# Substitutions in a minibinder against a phosphotransferase EIIB domain

The surface covered by the binder was a patchwork of loops and short stretches of helix. A glycine-rich loop ran into a helix bearing a threonine and a phenylalanine, beside a largely hydrophobic segment, and another loop presented a lysine. This surface belongs to a phosphotransferase system EIIB component type 2/3 domain-containing protein from the Terrabacteria group, of which the sequence here may be a single domain. All structures and effects on binding were computed rather than measured.

Target sequence: MRKIRVLVACGGGIATSTFAAEEIAKIAKSIDVPVDIIKHPLADVQAIGKEFDVCFVTSKYSRDIGCEVVSVGGLITGLDEEGATNKIKDALGRANERVNQQS

Starting minibinder, 89 residues: SDAMVVEKFIEMLEHIIRKDIYITADELLEHMREIVEDRPELNPVVDESIKLFKELGVDDPNADIEEKKRRARVLIKELKKVRKQLENN

Here is the predicted structure of the unmutated complex.
């Protein structure tokens, strides 16, 4: 069983990715999914995405980077915190299944 | 409506203060554009709200977090006046 490699990125710089990374770490702990979280500017994610199991972006993003990309803008804006939290739980669960549930 | 956009902007600012989030004008604009993306007639009120955010220096990198919050509270107060005027018309 290995830690899930998590990429966190934001679109206007890296200002909101620190908050997002802290919240994602709390959520991962709450569901007992061990994670390693790395922050990068959104401009960099396409070059490195294949090194990660899941990417959370704080803004809208739909390009293929070699791993699943999940938008969590609701966590930043506060306009849909519960939805963003549920998206994070679901995405971490999917990544954990892909990585740690061998077939 | 314009009043709905102003209300959303106030909610976001209150959340940002409550959670100690640092957000730049560019990041905030990006989120607001997403909220109104299927209503382009609302873009002018989004743009004016972001302009005021920048003018008050809410994201000024030279201001500490407490000064940024004070400026955000000033902006919220002004936006509440604008919202009330929009709701009365």

In the starting model, the binder's first helix laid M12 and H15 against the target segment from L75 to E81, while its K19 reached target F19 and E81. The following binder loop, I21 to I23, covered target A15, T16 and F19. From the second helix, binder E27 hydrogen-bonded to target T16, and binder E34 and E37 met target K60. Each step made substitutions in the working design, meaning the best binder sequence up to that point.

Step 1. F9L/A63M changed a residue in the binder's first helix and another in a loop, neither in steady contact with the target. The variant was a far better predicted binder and became the working design. The new side chains made no steady contact either, and the salt bridge from binder K19 to target E81 disappeared, so the contacts did not explain the gain.

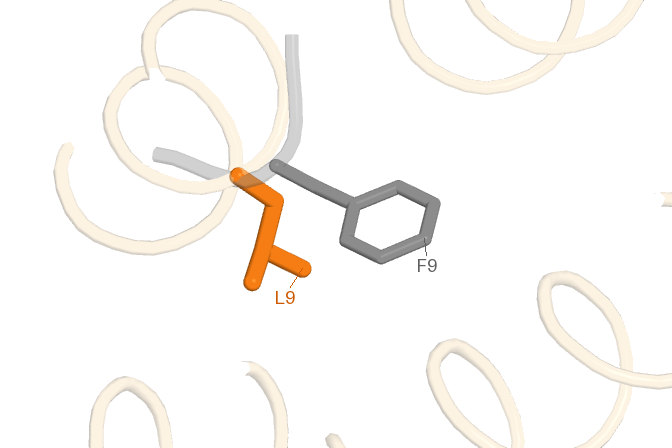
F9L, with no target residue near enough to draw; close-ups show the old side chain in gray, the new one in orange and target residues in blue. These views use one predicted model apiece and draw its polar contacts as dashes; the description keeps to bonds found in a majority of the models.

Step 2. In K8Q/I16L/R33K/V74T, binder K8 had rested on target L79 and binder I16 had grazed target I76, while the other two had no steady partner. The set was computed to be strongly unfavorable. Binder L16 settled against target I76, but binder Q8 left target L79, and binder E27 lost its hydrogen bond to the backbone of target T16. That loss may have mattered, although it could not be traced to one substitution.

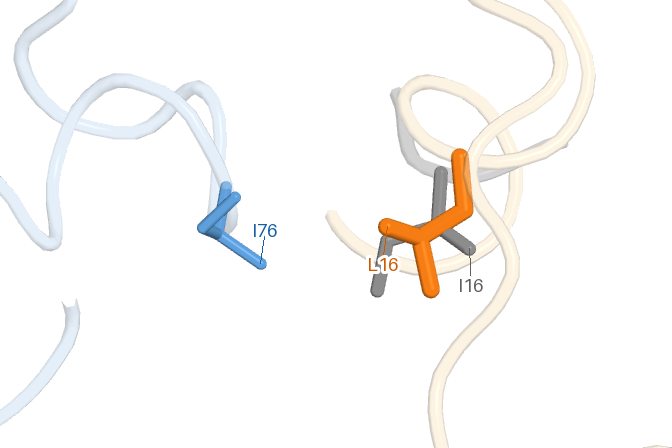
Binder substitution I16L beside target I76.

Step 3. K19I/Y22I replaced the binder side chains lying on target F19 and A15, respectively. It came out far behind in the prediction. Binder I19 still touched target F19, but binder I22 had no steady partner, and its neighbors I21 and I23 came away from target F19 and T16. Binder E27 also lost its bond to the target T16 backbone. New contacts from binder E11 to target L79 and from binder E34 to the target K60 backbone apparently could not make up for a loosened loop.

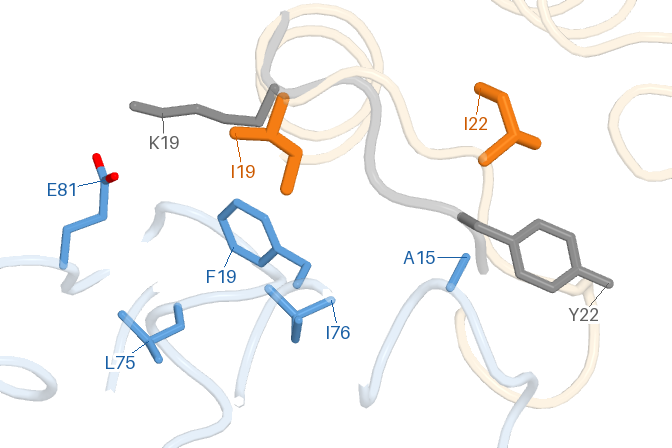
K19I/Y22I with target A15, F19, L75, I76 and E81.

Step 4. M12A/I16V/E27W/E30M involved both interface helices. Binder M12 had lain on target T77 and binder E27 had hydrogen-bonded to target T16, while binder I16 and E30 had only brushed the surface. The combination was predicted to destabilize the complex greatly, and no reliable binding arrangement emerged. Tryptophan cannot accept hydrogen bonds as a carboxylate does, and alanine has little of methionine's reach, so either could have contributed.

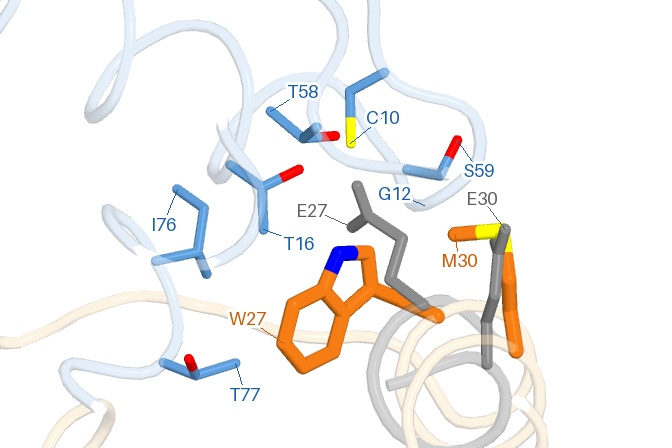
E27W/E30M among target C10, G12, T16, T58, S59, I76 and T77.

Step 5. M12Q/I35W altered the hydrophobic binder residues that had covered target T77 and L79. The result was a much poorer predicted binder that could not be placed on the target with confidence. A polar amide and a bulky indole may each fit this nonpolar contact badly, but their effects were not separated.

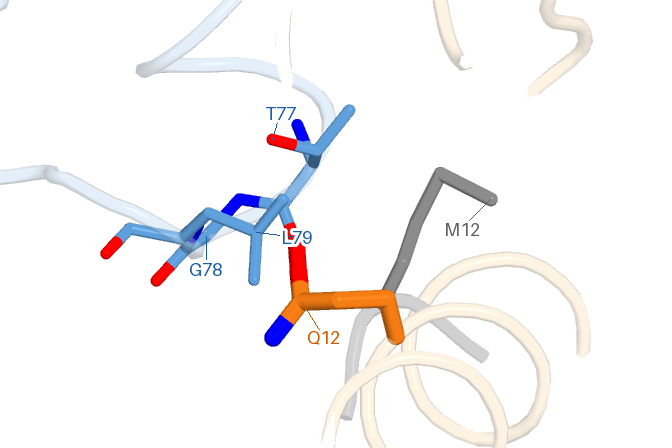
M12Q next to target T77, G78 and L79.

Step 6. Before M12N/I21F/E27Y/E30A, binder M12 had touched target T77, binder I21 had sat against target F19 and I76, and binder E27 had bonded to target T16. Binder E30 had skimmed target S59 and K60. The substitutions were expected to reduce affinity sharply, and the binder's position became uncertain. As in step 4, the methionine and the hydrogen-bonding glutamate were removed together, which suggested a shared cause.

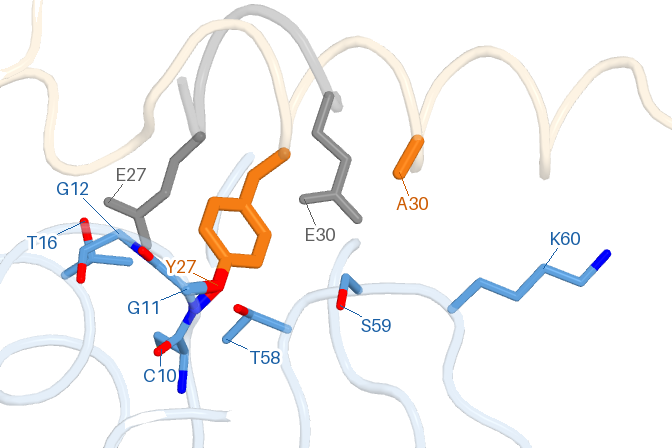
E27Y/E30A with target C10 to G12, T16 and T58 to K60.

Step 7. I23T/E27Q changed two binder residues that converged on target T16, the first by packing and the second also by hydrogen bonds to its side chain and backbone. The prediction put this pair far behind. Binder T23 hardly reached the target threonine, and binder Q27 bonded to the backbone of target G11 instead. The likely cost was the hold on target T16, where a charged carboxylate should be a stronger acceptor than an amide of similar shape.

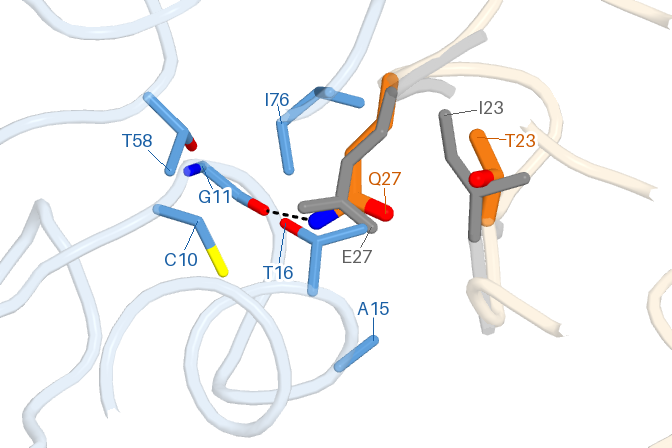
I23T/E27Q with target C10, G11, A15, T16, T58 and I76.

Step 8. K19Y/I23T exchanged the binder lysine on target F19 and the binder isoleucine on target T16. It was computed to be highly unfavorable and gave no dependable model of the complex. I23T was shared with the previous step, hinting that the binder loop needed a fully nonpolar side chain there, though the tyrosine could equally have been responsible.

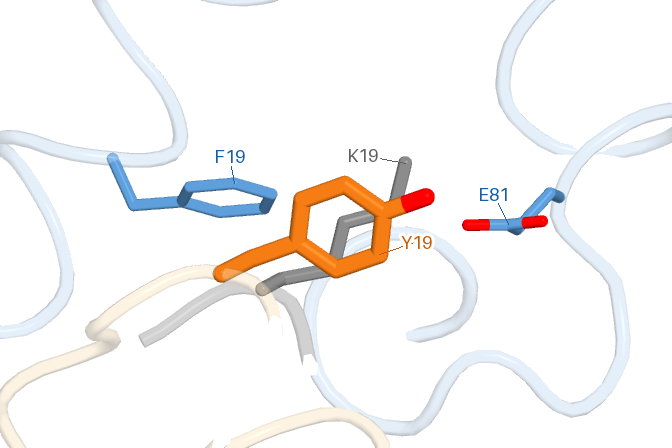
K19Y near target F19 and E81.

Step 9. M12L/I21Y acted on the binder methionine over target T77 and the binder isoleucine against target F19 and I76. This was a far poorer predicted binder, with no trustworthy placement from which to read contacts. Branched leucine may not follow the path of a flexible methionine, or tyrosine may have been too large for the isoleucine's space.

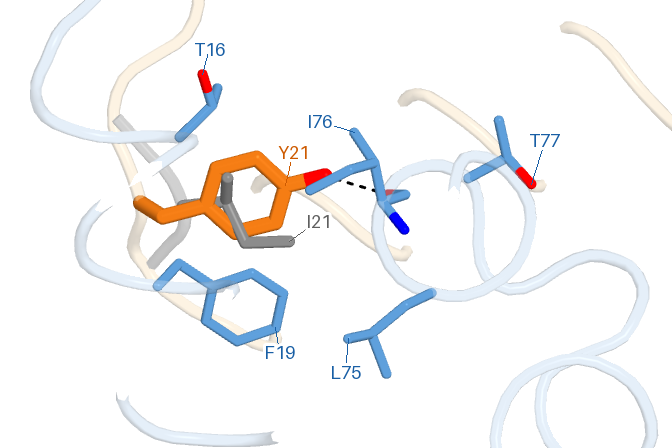
I21Y with target T16, F19, L75, I76 and T77.

Step 10. E11Q/K19R lay in the first helix, where binder E11 had lightly touched target T77 and L79 and binder K19 had leaned on target F19. The pair was predicted to stabilize the complex and was carried forward. Binder Q11 remained peripheral. Binder R19 kept the contact with the phenylalanine and formed salt bridges with target E23 and E81, despite approaching the like-charged target K26. The broad guanidinium group offered a plausible explanation, but removing the charge at binder position 11 may also have helped.

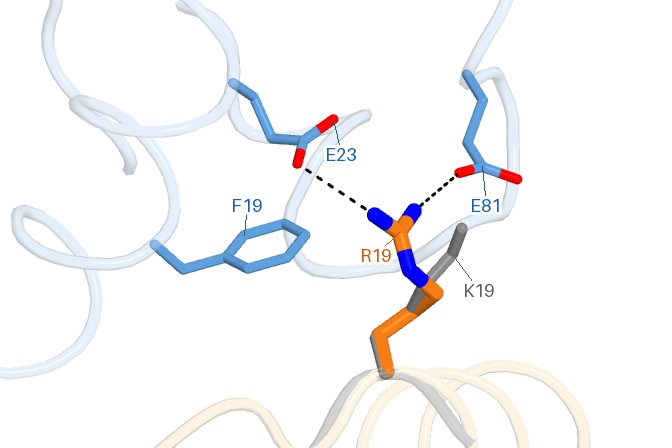
K19R with target F19, E23 and E81.

Step 11. In I21V/H31Y, binder I21 had contacted target F19, while binder H31 had rested on target I76 and T77 and hydrogen-bonded to the target T58 backbone. The variant came out far behind the new working design in the prediction. Both replacements kept those interactions, and binder Y31 added packing against target T58, so the contacts gave no clear reason.

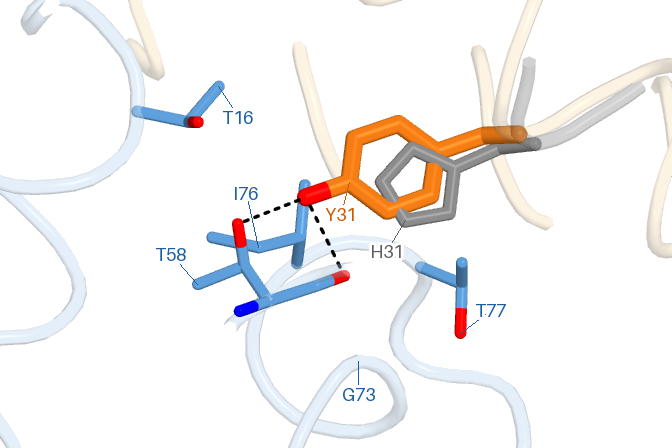
H31Y surrounded by target T16, T58, G73, I76 and T77.

Step 12. H15E/E27H swapped a histidine and a glutamate. Binder H15 had bonded to the backbone of target L75 and nestled against target T77, G78 and E81. Binder E27 had bonded to target T16 and touched target C10 and G12. A large reduction in affinity was expected, and the model found no convincing way to dock the binder. A glutamate at binder position 15 might be repelled by target E81, while histidine was probably a poor stand-in for the carboxylate at position 27.

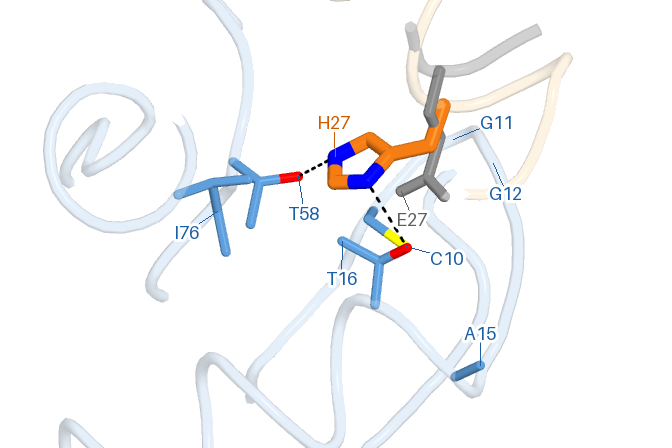
E27H with target C10 to G12, A15, T16, T58 and I76.

Step 13. I16S/Y22F/E27D/E34D trimmed four binder side chains, which had met target I76 (only faintly), A15, T16 and K60, respectively. Together they were predicted to destabilize the complex severely, leaving its geometry unresolved. Aspartate keeps glutamate's charge but is a methylene shorter, so reach may have mattered at binder position 27 or 34. The other two substitutions could not be ruled out.

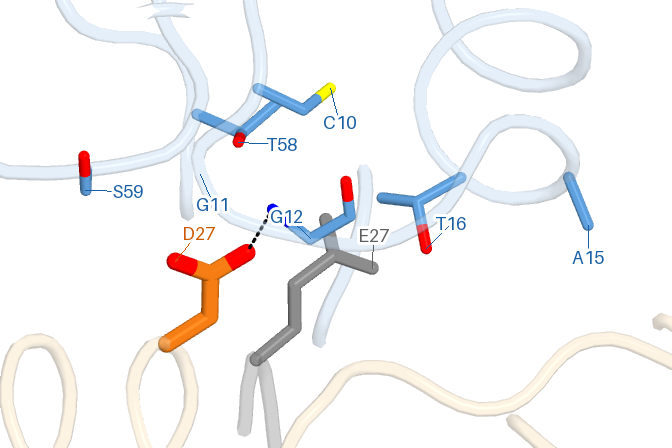
E27D with target C10 to G12, A15, T16, T58 and S59.

Step 14. I21E/Y22E placed acids in the binder loop, where the old residues had covered target F19 and A15. The change was computed to be very unfavorable, and no credible docked structure resulted. Carboxylates are costly to strip of water, and a phenyl ring and a methyl group would presumably offer little in return.

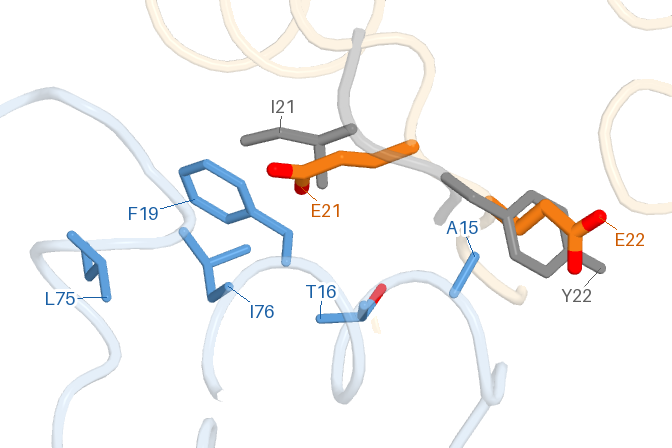
I21E/Y22E facing target A15, T16, F19, L75 and I76.

Step 15. K8Q/A72K removed a binder lysine that had lain against target L79 and added one in the fourth helix, at a site without steady target contact. The variant came out ahead in the prediction and became the working design. Binder Q8 stayed on target L79 and binder K72 found no partner, leaving the gain unexplained by contacts. K8Q had also been part of step 2, so its effect probably depended on context, or that loss arose elsewhere.

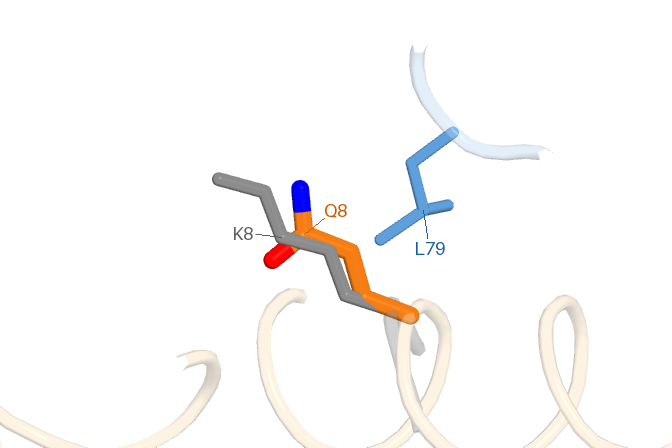
K8Q beside target L79.

Step 16. I16Q/L29R replaced binder I16, at the edge of contact with target I76, and binder L29, which had no steady role at the interface. The outcome was a much poorer predicted binder. Neither new residue engaged the target. Binder Q11 gained contact with target L79, but binder Y22 and H31 lost their hydrogen bonds to the backbone of target T16 and T58, and binder E27 left target C10. Such scattered changes suggested that the binder's own packing had shifted.

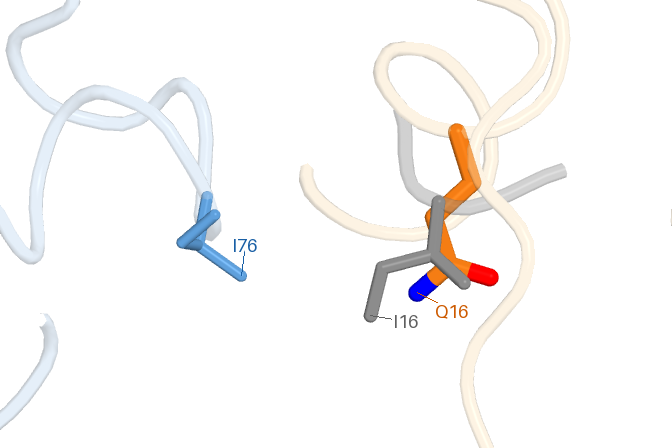
I16Q beside target I76.

Step 17. Q11L/E14Q/I16L/R19K reworked the first helix. Binder Q11 had grazed target T77 and L79, binder E14 had no steady partner, and binder I16 had brushed target I76. Binder R19 had lain on target F19 and paired with target E23 and E81. Predicted binding was essentially unchanged, and the working design was retained. Binder K19 lacked the arginine's salt bridges, but binder L11 settled on target L79 and binder E34 formed a salt bridge with target K60, so gains and losses may have cancelled.

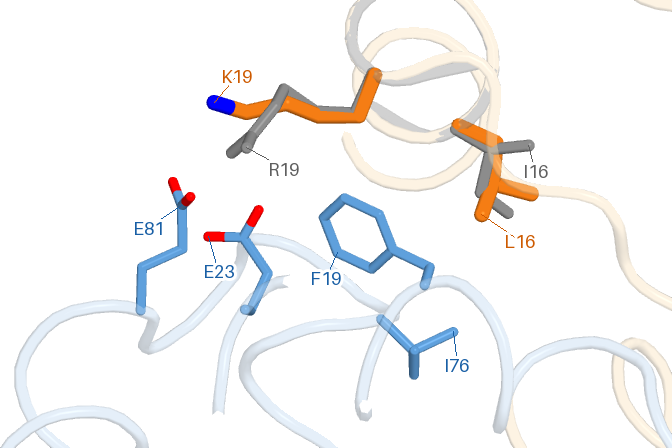
I16L/R19K with target F19, E23, I76 and E81.

Step 18. In I21L/E27M, binder I21 had touched target F19 and I76, and binder E27 had fitted along target C10 to G12 while bonding to target T16. The pair was expected to reduce affinity greatly, and the binding mode could not be assigned with confidence. Methionine has roughly glutamate's length without its hydrogen-bonding strength, which seemed a likely cause, although the altered branching at binder position 21 could have contributed.

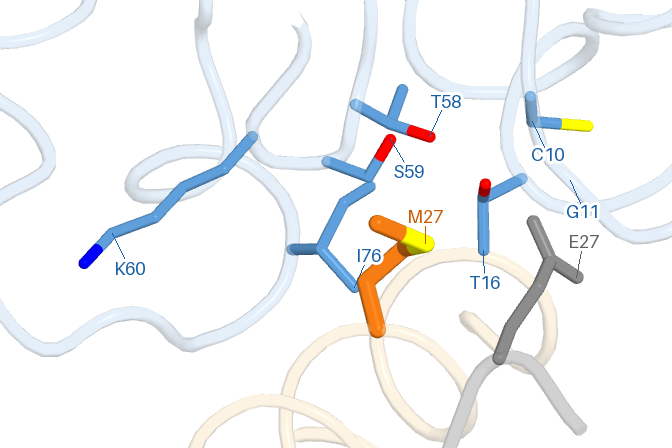
E27M, with the variant laid onto the earlier design's pose, near target C10, G11, T16, T58 to K60 and I76.

Step 19. Before I16Q/R19K/E37Q/E67K, binder I16 had just reached target I76, and binder R19 had engaged target F19, E23 and E81. Binder E37 had formed a salt bridge with target K60, and binder E67 had no steady contact. The set was computed to be favorable and was kept. Binder Q16 now hydrogen-bonded to the backbone of target I76, binder K19 stayed on target F19 without the salt bridges, and binder E34 took over the pairing with target K60. The new hydrogen bond may have helped, but I16Q had not made it in step 16, so any benefit apparently depended on the accompanying substitutions.

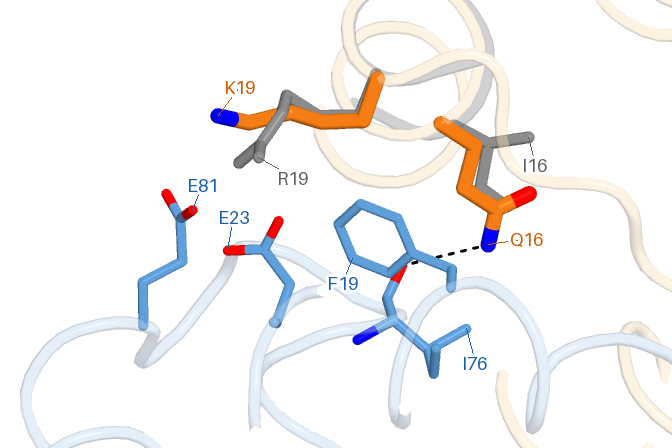
I16Q/R19K with target F19, E23, I76 and E81.

The design from step 19 was the best overall. It was a far better predicted binder than the start, with a confidently modelled interface. It carried K8Q/F9L/E11Q/I16Q/E37Q/A63M/E67K/A72K, binder position 19 having returned to lysine.

Final sequence: SDAMVVEQLIQMLEHQIRKDIYITADELLEHMREIVQDRPELNPVVDESIKLFKELGVDDPNMDIEKKKRRKRVLIKELKKVRKQLENN

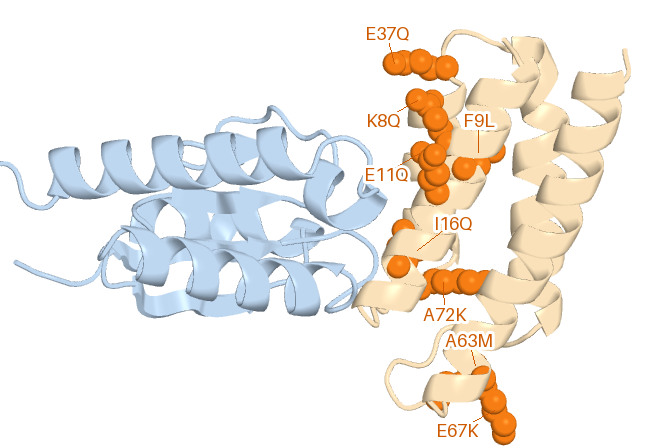
The whole final complex, with the target in pale blue, the binder in pale orange and side chains that differ from the start as orange spheres.

On this target, the predictions favored a binder that held target T16 closely. Binder E27 supplied a carboxylate beside the glycine-rich loop, binder I23 supplied nonpolar packing, and binder Y22 added a backbone hydrogen bond while covering target A15. Every variant that replaced binder E27, even with glutamine or aspartate, fell far behind, although always alongside other substitutions. Over target F19, the predictions favored isoleucine at binder position 21 and a long, positively charged lysine or arginine at position 19.

Along target L75 to E81, the favored binder residues were a flexible methionine at 12, an isoleucine at 35, and histidines at 15 and 31 that combined packing with hydrogen bonds to the target backbone. Glutamine at binder position 16 could add another such bond in a suitable context, and a glutamate at 34 complemented target K60. Binder positions 8, 11 and 16 left room for variation, and the largest predicted gain came from residues outside the interface. The predictions argued against acids in the binder loop over target A15 and F19, against new aromatic bulk at the central contacts, and against assuming that a conservative substitution there would be harmless.